The binder covered a surface made of a largely hydrophobic helix, the loop after it, a neighbouring strand and an acidic patch. The target was a putative phosphoribosyltransferase from Chitinophaga, possibly a single domain of it.

Target sequence: MEKNILFKDRQQAAESMAILLQASLMDGDAIAIGLNDEGAAMANYIGKILNIPSLELFVQKLTDPQNKDHVWGAVCEEEELYEMTQMAPQELESYLLLREKSRQDIHQKIAQQRAGEKFPDLTGKNAILITDGIKSGASVVAAIHFCKSMHAKSIVVAAPVALRSMDDNLDEADLVLIPNRMTGSYDISDFYA

Starting minibinder sequence: MSEEEKKELFKEIARIFKDFVNRKLDLEKQGELLAKAAKEFVEIVDYFLERGASVSEIAKALGIDENLLWAYATLAEEIERRLERLERKKR

The predicted pose of the binder on its target:
């Protein structure tokens, strides 16, 4: 596996993304929405730089436990579900068990980290979805669908790096800002020192 | 075209990019306008690069800072990518 360092850390990446987002300013209110632990930290930095609120949205990829490269989809809050592939009959029981466990994990995170409060309605807001990198895109697509169900005015996907093979998955976003589109077999952590 | 004329063309390109991000322009309805703006941006940047200008010198010639130049390059790339995808879907 070849290392291709792009950023010292997620804070440096967040600072770069804040510059890009500020230059791409959309009219109206915006909210920075982190899609994982690293994305939430980045969204917090970006929110401070841009003087906008930030919040984490809980999303979990549904990855085949027997094949880490095989992603079935993702679950998000409010029963939002994205199915990326059809499950073979022999996969169905594993998939359904993982899906239910992931929904329970999300419910637990809401209780523990948000005191049980629902994610706010996004009417009139530009929702900026932030993650440290995009590999399969399943979590991001689930988040896009969730933001649509919350009536976001627009949906922006912002990530410092993504694999080029997932480009078609993000068509439902209004704007996709990914300055580093990489080819090859990488993990997202490979791009950070 | 003079460097002052390129600077004025860039101002129009920047207005088009801003209208795009604010959804005042649509990829399907204004695809030719957006394609032209993205192409002209790349041609302006390439003109300076071919003459040995640094990113800093290009930004100065266009009357903007380096970070904004980088942002417009990212937007131009996104516009081109989306237009290419839209053309593939029509086939």
């Amino acid at each position: 596996m070849e290392k291709n360092i792009l950023f010292k850390d997620r804070q440096q990446a967040a600072e770069s993304m804040a510059i890009l987002l500020q230059a791409s300013l959309m009219d109206g209110d915006a909210i920075a929405i982190g899609l994982n632990d690293e994305g939430a930290a980045m969204a917090n930095y970006i929110g401070k730089i841009l003087n906008i609120p930030s919040l984490e949205l809980f999303v979990q990829k549904l990855t085949d436990p027997q094949n880490k490269d095989h992603v079935w989809g993702a679950v998000c809050e409010e029963e939002e579900l994205y199915e990326m592939t059809q499950m073979a009959p022999q996969e169905l029981e594993s998939y359904l068990l993982l899906r239910e466990k992931s929904r329970q994990d999300i419910h637990q995170k809401i209780a523990q980290q948000r005191a049980g409060e629902k994610f706010p309605d996004l009417t009139g807001k530009n929702a900026i979805l932030i993650t440290d990198g995009i590999k399969s895109g399943a979590s991001v697509v689930a988040a896009i669908h969730f933001c649509k169900s919350m009536h976001a005015k627009s949906i922006v996907v912002a990530a410092p790096v993504a694999l080029r093979s997932m480009d078609d998955n993000l068509d439902e976003a209004d704007l996709v800002l990914i300055p580093n589109r990489m080819t090859g077999s990488y993990d997202i952590s490979d791009f950070y020192a | 075209m003079s460097e002052e004329e390129k600077k004025e063309l860039f101002k129009e390109i920047a207005r088009i990019f801003k209208d795009f991000v604010n959804r005042k322009l649509d990829l399907e309805k204004q695809g030719e306008l957006l394609a032209k703006a993205a192409k002209e941006f790349v041609e302006i940047v390439d003109y300076f690069l071919e003459r040995g200008a640094s990113v800093s010198e290009i930004a100065k010639a266009l009357g903007i800072d380096e970070n904004l130049l980088w942002a417009y390059a990212t937007l131009a790339e996104e516009i081109e990518r989306r237009l290419e995808r839209l053309e593939r879907k029509k086939r």

All structures and outcomes here were computed, and none was measured. The 91-residue binder faced the target with its fourth helix, the end of its first helix and the adjoining loop. Each variant was made from the best design so far, the template, and compared with it.

## Variant 1: position 78

The change p.Glu78Leu replaced a fourth-helix glutamate that lay against the target's Val176, hydrogen-bonded to its backbone and formed a salt bridge with Arg181. By the model's reckoning, this was a far weaker binder than the template, and no reliable pose emerged. Leucine can make neither polar interaction, which probably explained the loss.

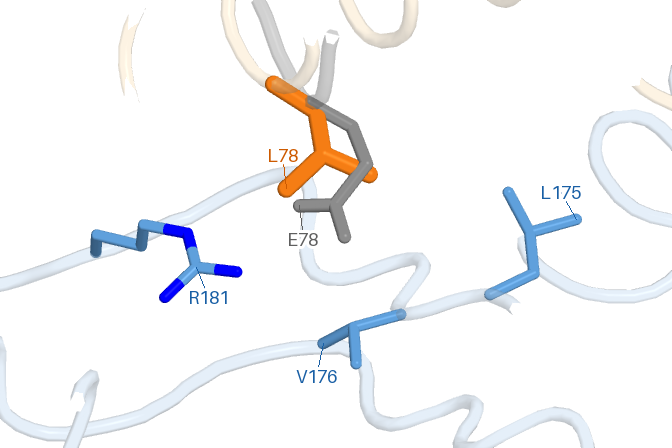
The change p.Glu78Leu, laid onto the template's pose, with the old side chain gray, the new one orange and target Leu175, Val176 and Arg181 blue. Dashes in these pictures mark polar contacts in a single prediction; a bond that most other predictions lack is treated as absent in the text.

## Variant 2: positions 21, 70 and 71

In p.Val21Glu/p.Trp70Leu/p.Ala71Phe, the original valine touched the target's Leu175, the tryptophan covered Ser16, Leu20 and Pro179, and the alanine met Leu20. Predicted affinity came out lower. Glu21 hydrogen-bonded to the target's Ser24 and loop backbone, and Phe71 reached across to Leu177, but Leu70 only grazed Leu20. Losing the broad indole ring may have outweighed the gains, though no change was isolated.

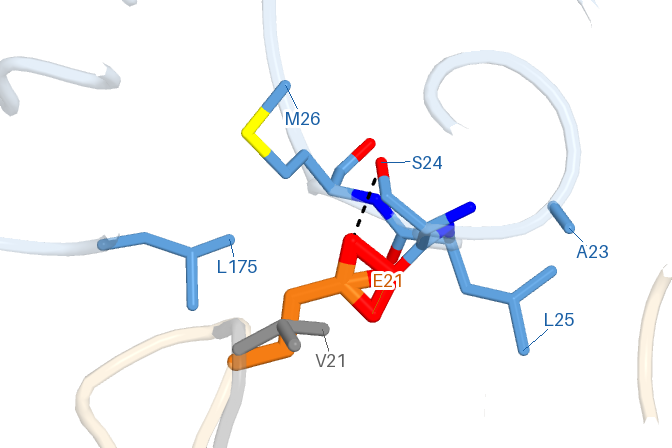
The change p.Val21Glu beside target Ser24, Leu25, Met26 and Leu175.

## Variant 3: position 22

With p.Asn22Lys, the first helix gave up an asparagine that rested on the target's Met26 and Asp27 and hydrogen-bonded to the latter's backbone. The modelled variant associated less readily than the template. Lys22 formed a salt bridge with Asp27, but an exposed charge pair was apparently poor compensation for the amide's close fit.

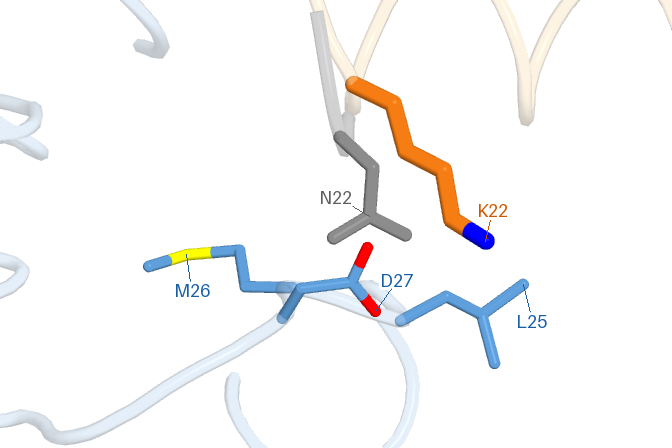
The change p.Asn22Lys beside target Leu25, Met26 and Asp27.

## Variant 4: position 78

Next, p.Glu78His put an imidazole in place of the glutamate linking the target's Val176 and Arg181. Predicted binding trailed far behind the template's, and the model could not place the binder with confidence. Polarity alone seemed insufficient: histidine is bulkier, lacks the negative charge and may have been unable to align with the strand backbone.

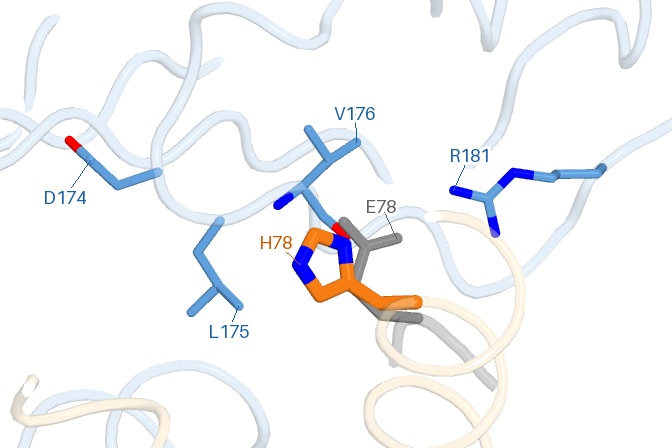
The change p.Glu78His beside target Leu175, Val176 and Arg181.

## Variant 5: position 78

The change p.Glu78Gln kept the shape of that same glutamate while removing its charge. The model judged this a weaker binder than the template. Gln78 kept the hydrogen bond to the target's Val176 but lost the Arg181 salt bridge, and the pose shifted, taking the binder's Val21 off Leu175 and Ala71 off Leu20. Retaining the backbone bond may explain why glutamine cost less than leucine or histidine.

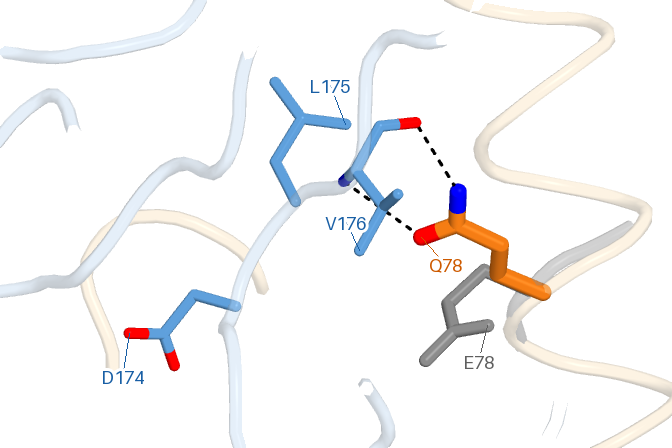
The change p.Glu78Gln beside target Asp174, Leu175 and Val176, with the old binder laid onto the new pose.

## Variant 6: position 23

In the binder's loop, p.Arg23Lys exchanged an arginine that hydrogen-bonded to the backbone of the target's Lys153 and paired with Asp174. It seemed from the predictions that this left affinity higher, and the variant became the template. Lys23 kept both interactions, while the binder's Arg82 gained a hydrogen bond to the Asp171 backbone. The nearly unchanged local contacts did not explain the improvement.

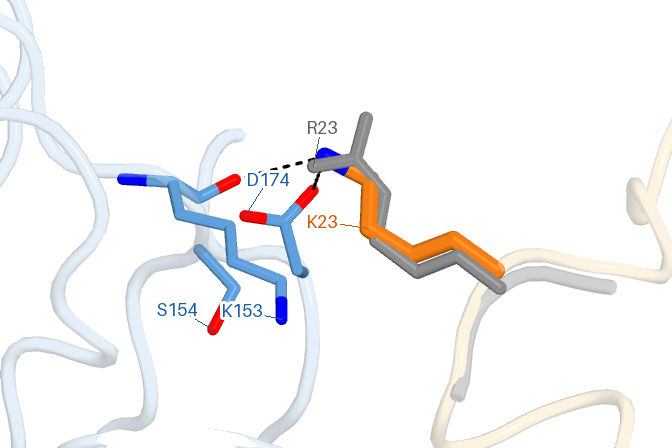
The change p.Arg23Lys beside target Lys153, Ser154 and Asp174.

## Variant 7: position 85

Late in the fourth helix, p.Arg85Leu removed an arginine that lay over the target's Asp167 and formed salt bridges with Asp168 and Asp171. The computed complex formed less readily than the template's. Leu85 made only glancing contact with Asp168 and Asp171. A sizeable hydrophobic group probably suited these carboxylates poorly, hindering their hydration while offering no countercharge.

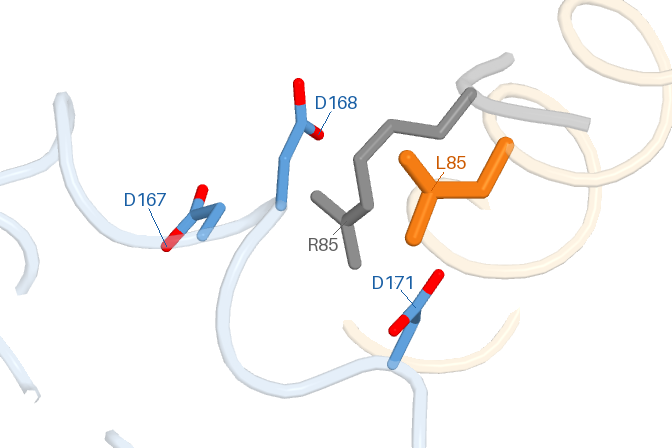
The change p.Arg85Leu beside target Asp167, Asp168 and Asp171.

## Variant 8: positions 18, 23 and 75

Before p.Lys18Met/p.Lys23Glu/p.Leu75Phe, the binder's Lys18 leaned on the target's Leu25, Lys23 paired with Asp174, and Leu75 touched Leu175. Modelled binding fell far short of the template's, with no dependable pose. Placing a glutamate opposite Asp174 was a plausible culprit, but the loss of Lys18 or crowding by phenylalanine could also have contributed.

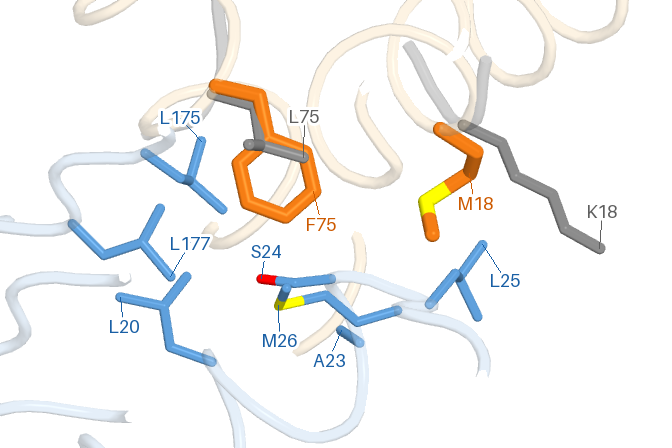
The changes p.Leu75Phe and p.Lys18Met, laid onto the template's pose, near target Leu20, Leu25, Leu175 and Leu177.

## Variant 9: position 74

The change p.Thr74Val swapped a hydroxyl for a methyl on a fourth-helix residue sitting against the target's Leu20 and Leu177. By the model's estimate, this was a stronger binder, and it became the template. Val74 kept both neighbours and also reached Pro179. It likely suited this greasy site by preserving threonine's branched shape without burying a polar group.

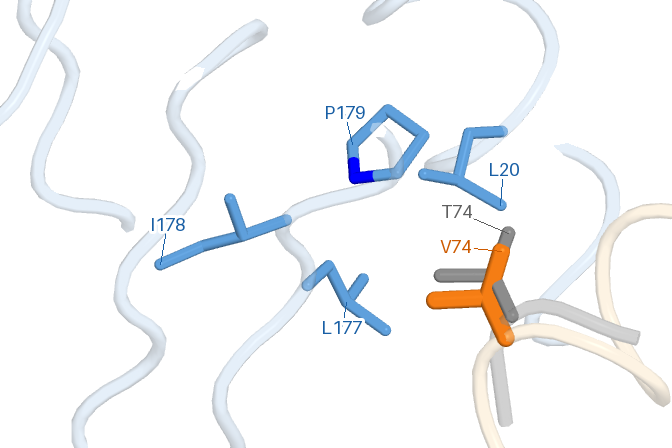
The change p.Thr74Val beside target Leu20, Leu177 and Pro179.

## Variant 10: positions 75, 78 and 82

Then came p.Leu75Ile/p.Glu78Asp/p.Arg82Lys. The leucine had brushed the target's Leu175 and Leu177, the glutamate had contacted Val176 and Arg181, and the arginine had bonded to Asp171 and the Ala173 backbone. Together the changes appeared to raise predicted affinity, and all were carried forward.

Ile75 and Lys82 touched the target only lightly. Asp78 hydrogen-bonded to the Val176 backbone, while the binder's Glu77 took over the Arg181 salt bridge. Sharing those jobs between neighbouring acids may have helped, but no single change could be credited.

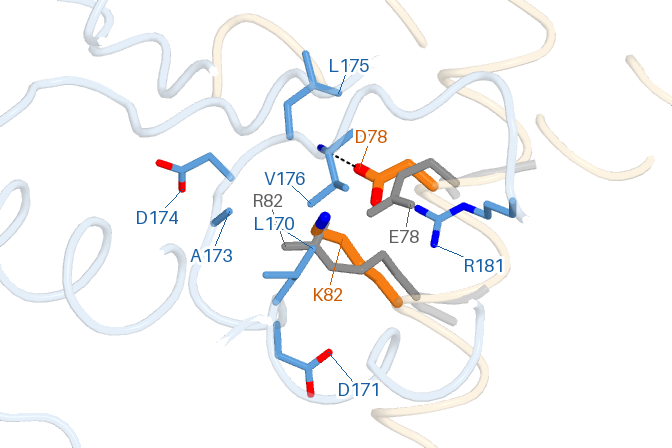
The changes p.Arg82Lys and p.Glu78Asp near target Asp171, Ala173, Val176 and Arg181.

## Variant 11: positions 21, 53 and 70

In p.Val21Glu/p.Ala53Gly/p.Trp70Leu, the valine had touched the target's Met26 and Leu175, the loop alanine had no steady partner, and the tryptophan had spanned Ser16, Ile19, Leu20 and Pro179. The variant was predicted to associate far less readily, and no convincing pose was found. As in variant 2, stripping hydrophobic contact from positions 21 and 70 was the likely cost, though their shares remained unresolved.

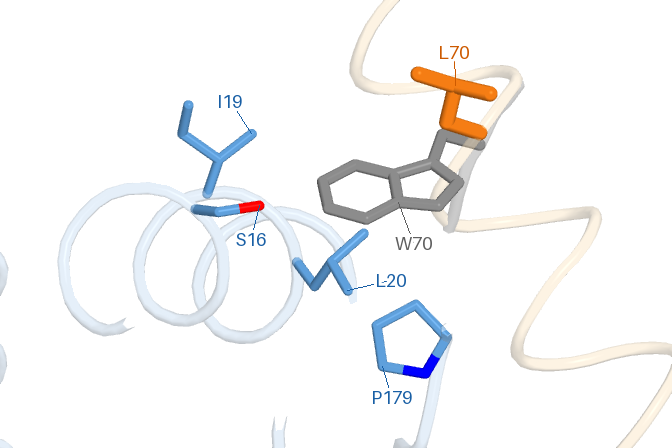
The change p.Trp70Leu beside target Ser16, Ile19, Leu20 and Pro179.

## Variant 12: positions 44, 67 and 89

Of the residues replaced in p.Ile44Leu/p.Asn67Asp/p.Lys89Arg, only Asn67 had a steady contact, with the target's Ile19. Computed binding resembled that of the template, which was retained. Asp67 still rested on Ile19, and Leu44 and Arg89 had no lasting partners. These modest substitutions at or beyond the rim presumably disturbed little.

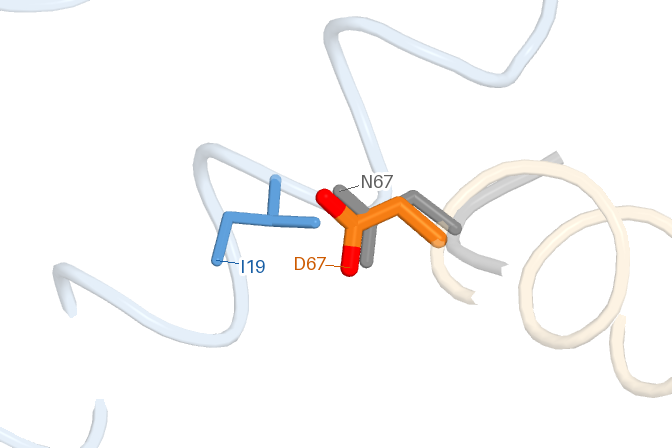
The change p.Asn67Asp beside target Ile19.

## Variant 13: positions 20, 81 and 85

With p.Phe20Leu/p.Arg81Met/p.Arg85Trp, the binder lost a phenylalanine that skimmed the target's Asp174 and Leu175, an arginine close to the like-charged Arg181, and the arginine bridging Asp168 and Asp171. The model rated it a weaker binder than the template. The binder's Leu20 made no steady contact, Met81 lay against Arg181, and Trp85 against Asn169 and Asp171. Hydrophobic bulk on the acidic patch may again have hurt, although the other changes could share the blame.

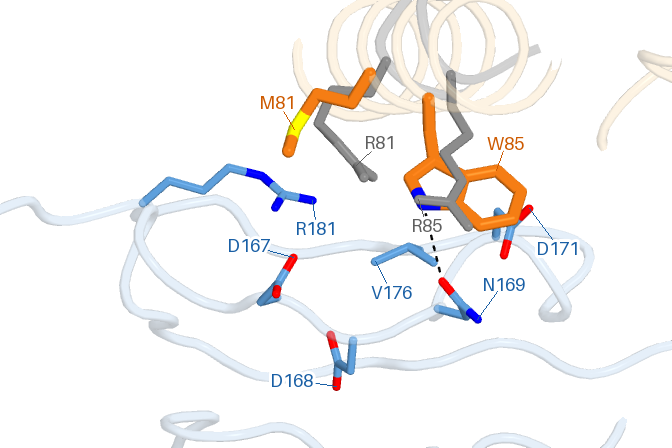
The changes p.Arg85Trp and p.Arg81Met near target Asp168, Asn169, Asp171 and Arg181.

## Variant 14: positions 81, 82 and 85

The changes p.Arg81Gly/p.Lys82Arg/p.Arg85Ala replaced the arginine beside the target's Arg181, the lysine lightly touching Asp171 and the strand, and the arginine paired with Asp168 and Asp171. They seemed to leave predicted affinity where it was, so the template stayed.

Gly81 grazed Asp167, Ala85 met Asp167 and Asp168, and Arg82 hydrogen-bonded to the backbone of Leu170, Ala173 and Asp174. The salt bridges from position 85 were thus dispensable here, perhaps offset by these bonds and by relief of repulsion with Arg181.

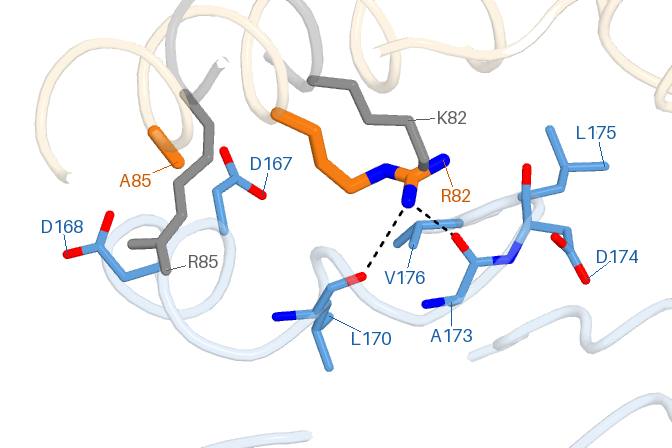
The changes p.Lys82Arg and p.Arg85Ala near target Asp167, Asp168, Leu170, Ala173 and Asp174.

## Variant 15: positions 68, 73 and 77

Along the fourth helix, p.Leu68Gln/p.Ala73Gly/p.Glu77Asp altered a leucine resting on the target's Ala23, an alanine with no steady partner, and the glutamate paired with Arg181. Predicted binding surpassed the template's, and the variant replaced it. Asp77 kept the salt bridge, Gln68 only brushed Ala23, and Gly73 remained without a partner. The binder's Arg85 even lost its salt bridge to Asp168, so the contacts left the gain unexplained.

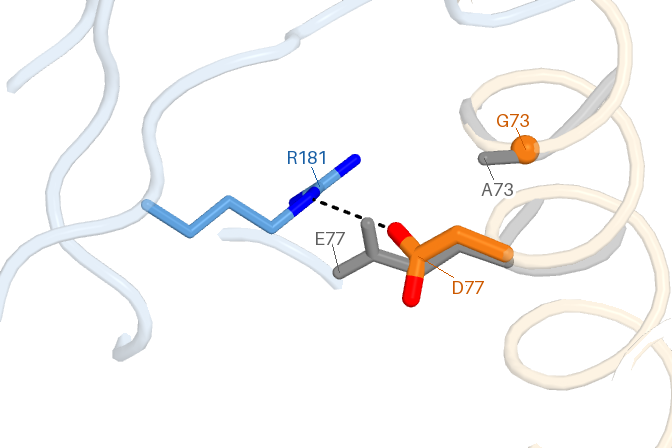
The changes p.Glu77Asp and p.Ala73Gly near target Arg181.

## Variant 16: positions 18, 85 and 88

In p.Lys18Gln/p.Arg85Glu/p.Arg88Glu, the lysine had leaned on the target's Leu25, while the arginines had paired with Asp171 and Asp168, respectively. The variant was expected to associate far less readily than the template, and its pose was unreliable. Glutamates facing the acidic patch would probably be repelled, but the simultaneous loss of Lys18 prevented a clean attribution.

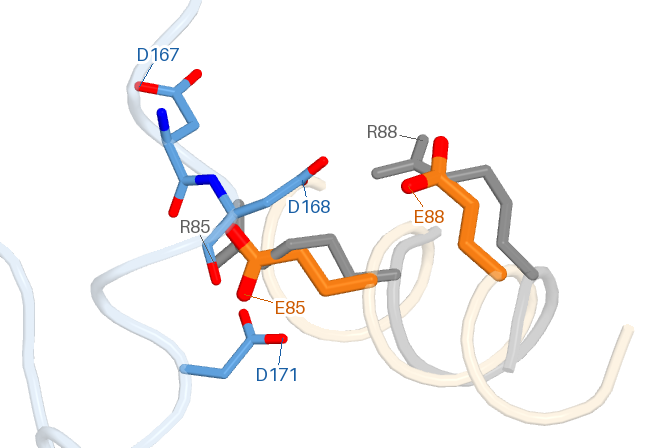
The changes p.Arg85Glu and p.Arg88Glu, laid onto the template's pose, near target Asp167, Asp168 and Asp171.

## Variant 17: position 18

On its own, p.Lys18Phe replaced the first-helix lysine lying against the target's Leu25. Modelled binding lagged far behind the template's. Phe18 found no steady partner, the binder's Val21 left Met26 and Leu175, and Asn22 lost its hydrogen bond to the Leu25 backbone. Lysine's flexible chain or its charge may have helped seat this helix, which would also fit variants 8 and 16.

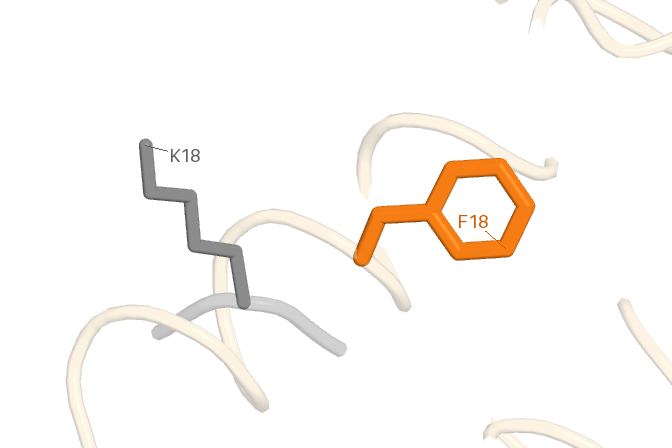
The change p.Lys18Phe, with the old binder laid onto the new pose and no target residue near enough to draw.

## Variant 18: position 78

The change p.Asp78Leu removed the aspartate that lay against the target's Val176 and hydrogen-bonded to its backbone. By the model's reckoning, this was a far weaker binder, without a trustworthy pose. Since Asp78 had no salt bridge to lose, the result suggested that polar contact with the strand mattered in itself.

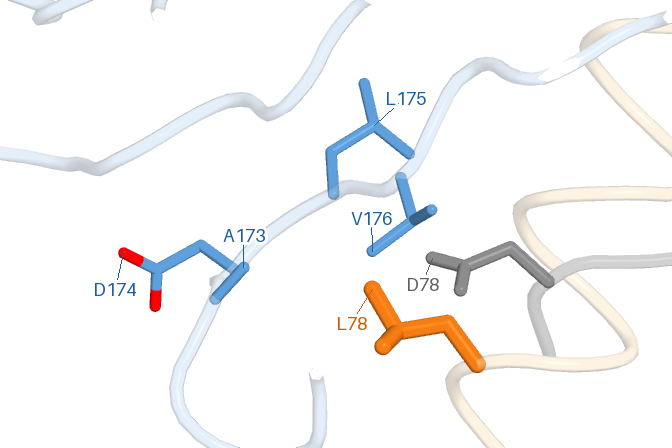
The change p.Asp78Leu beside target Asp174, Leu175 and Val176.

## The resulting design

Variant 15 was the best overall, with a confidently modelled interface and far stronger predicted binding than the starting design. It carried p.Arg23Lys/p.Leu68Gln/p.Ala73Gly/p.Thr74Val/p.Leu75Ile/p.Glu77Asp/p.Glu78Asp/p.Arg82Lys.

Final sequence: MSEEEKKELFKEIARIFKDFVNKKLDLEKQGELLAKAAKEFVEIVDYFLERGASVSEIAKALGIDENQLWAYGVIADDIERKLERLERKKR

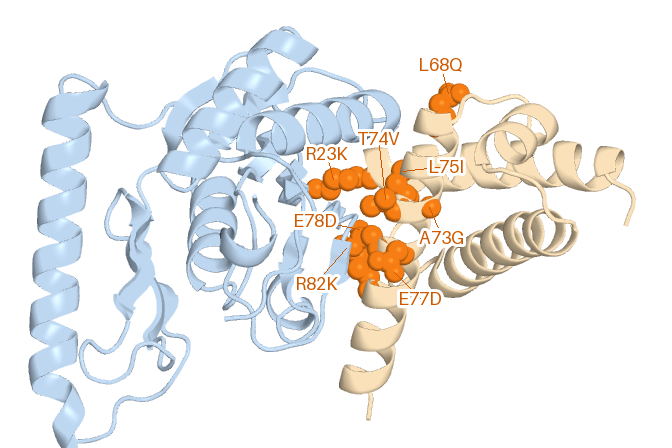
The final complex, with the target pale blue, the binder pale orange and side chains differing from the start as orange spheres.

## What this target wanted

The predictions favored a hydrophobic centre with carefully placed polar contacts around it. Valine at binder position 74 suited the target's Leu20, Leu177 and Pro179. Trp70 and Val21 also seemed worth keeping, although they were only replaced together. Position 78 called for a carboxylate able to hydrogen-bond to the Val176 backbone, with an acid at 77 or 78 meeting Arg181.

At the binder's first helix and loop, the model preferred Lys18 against the target's Leu25, Asn22 along the loop backbone, and Lys23 opposite Asp174. Arginines at 85 and 88 complemented the acidic patch, though alanine at 85 was tolerated alongside other changes.

The predictions argued against leucine, histidine or, less severely, glutamine at 78, phenylalanine at 18, lysine at 22 and large hydrophobic residues at 85. On evidence from combined changes only, they also disfavored acids facing the target's aspartates.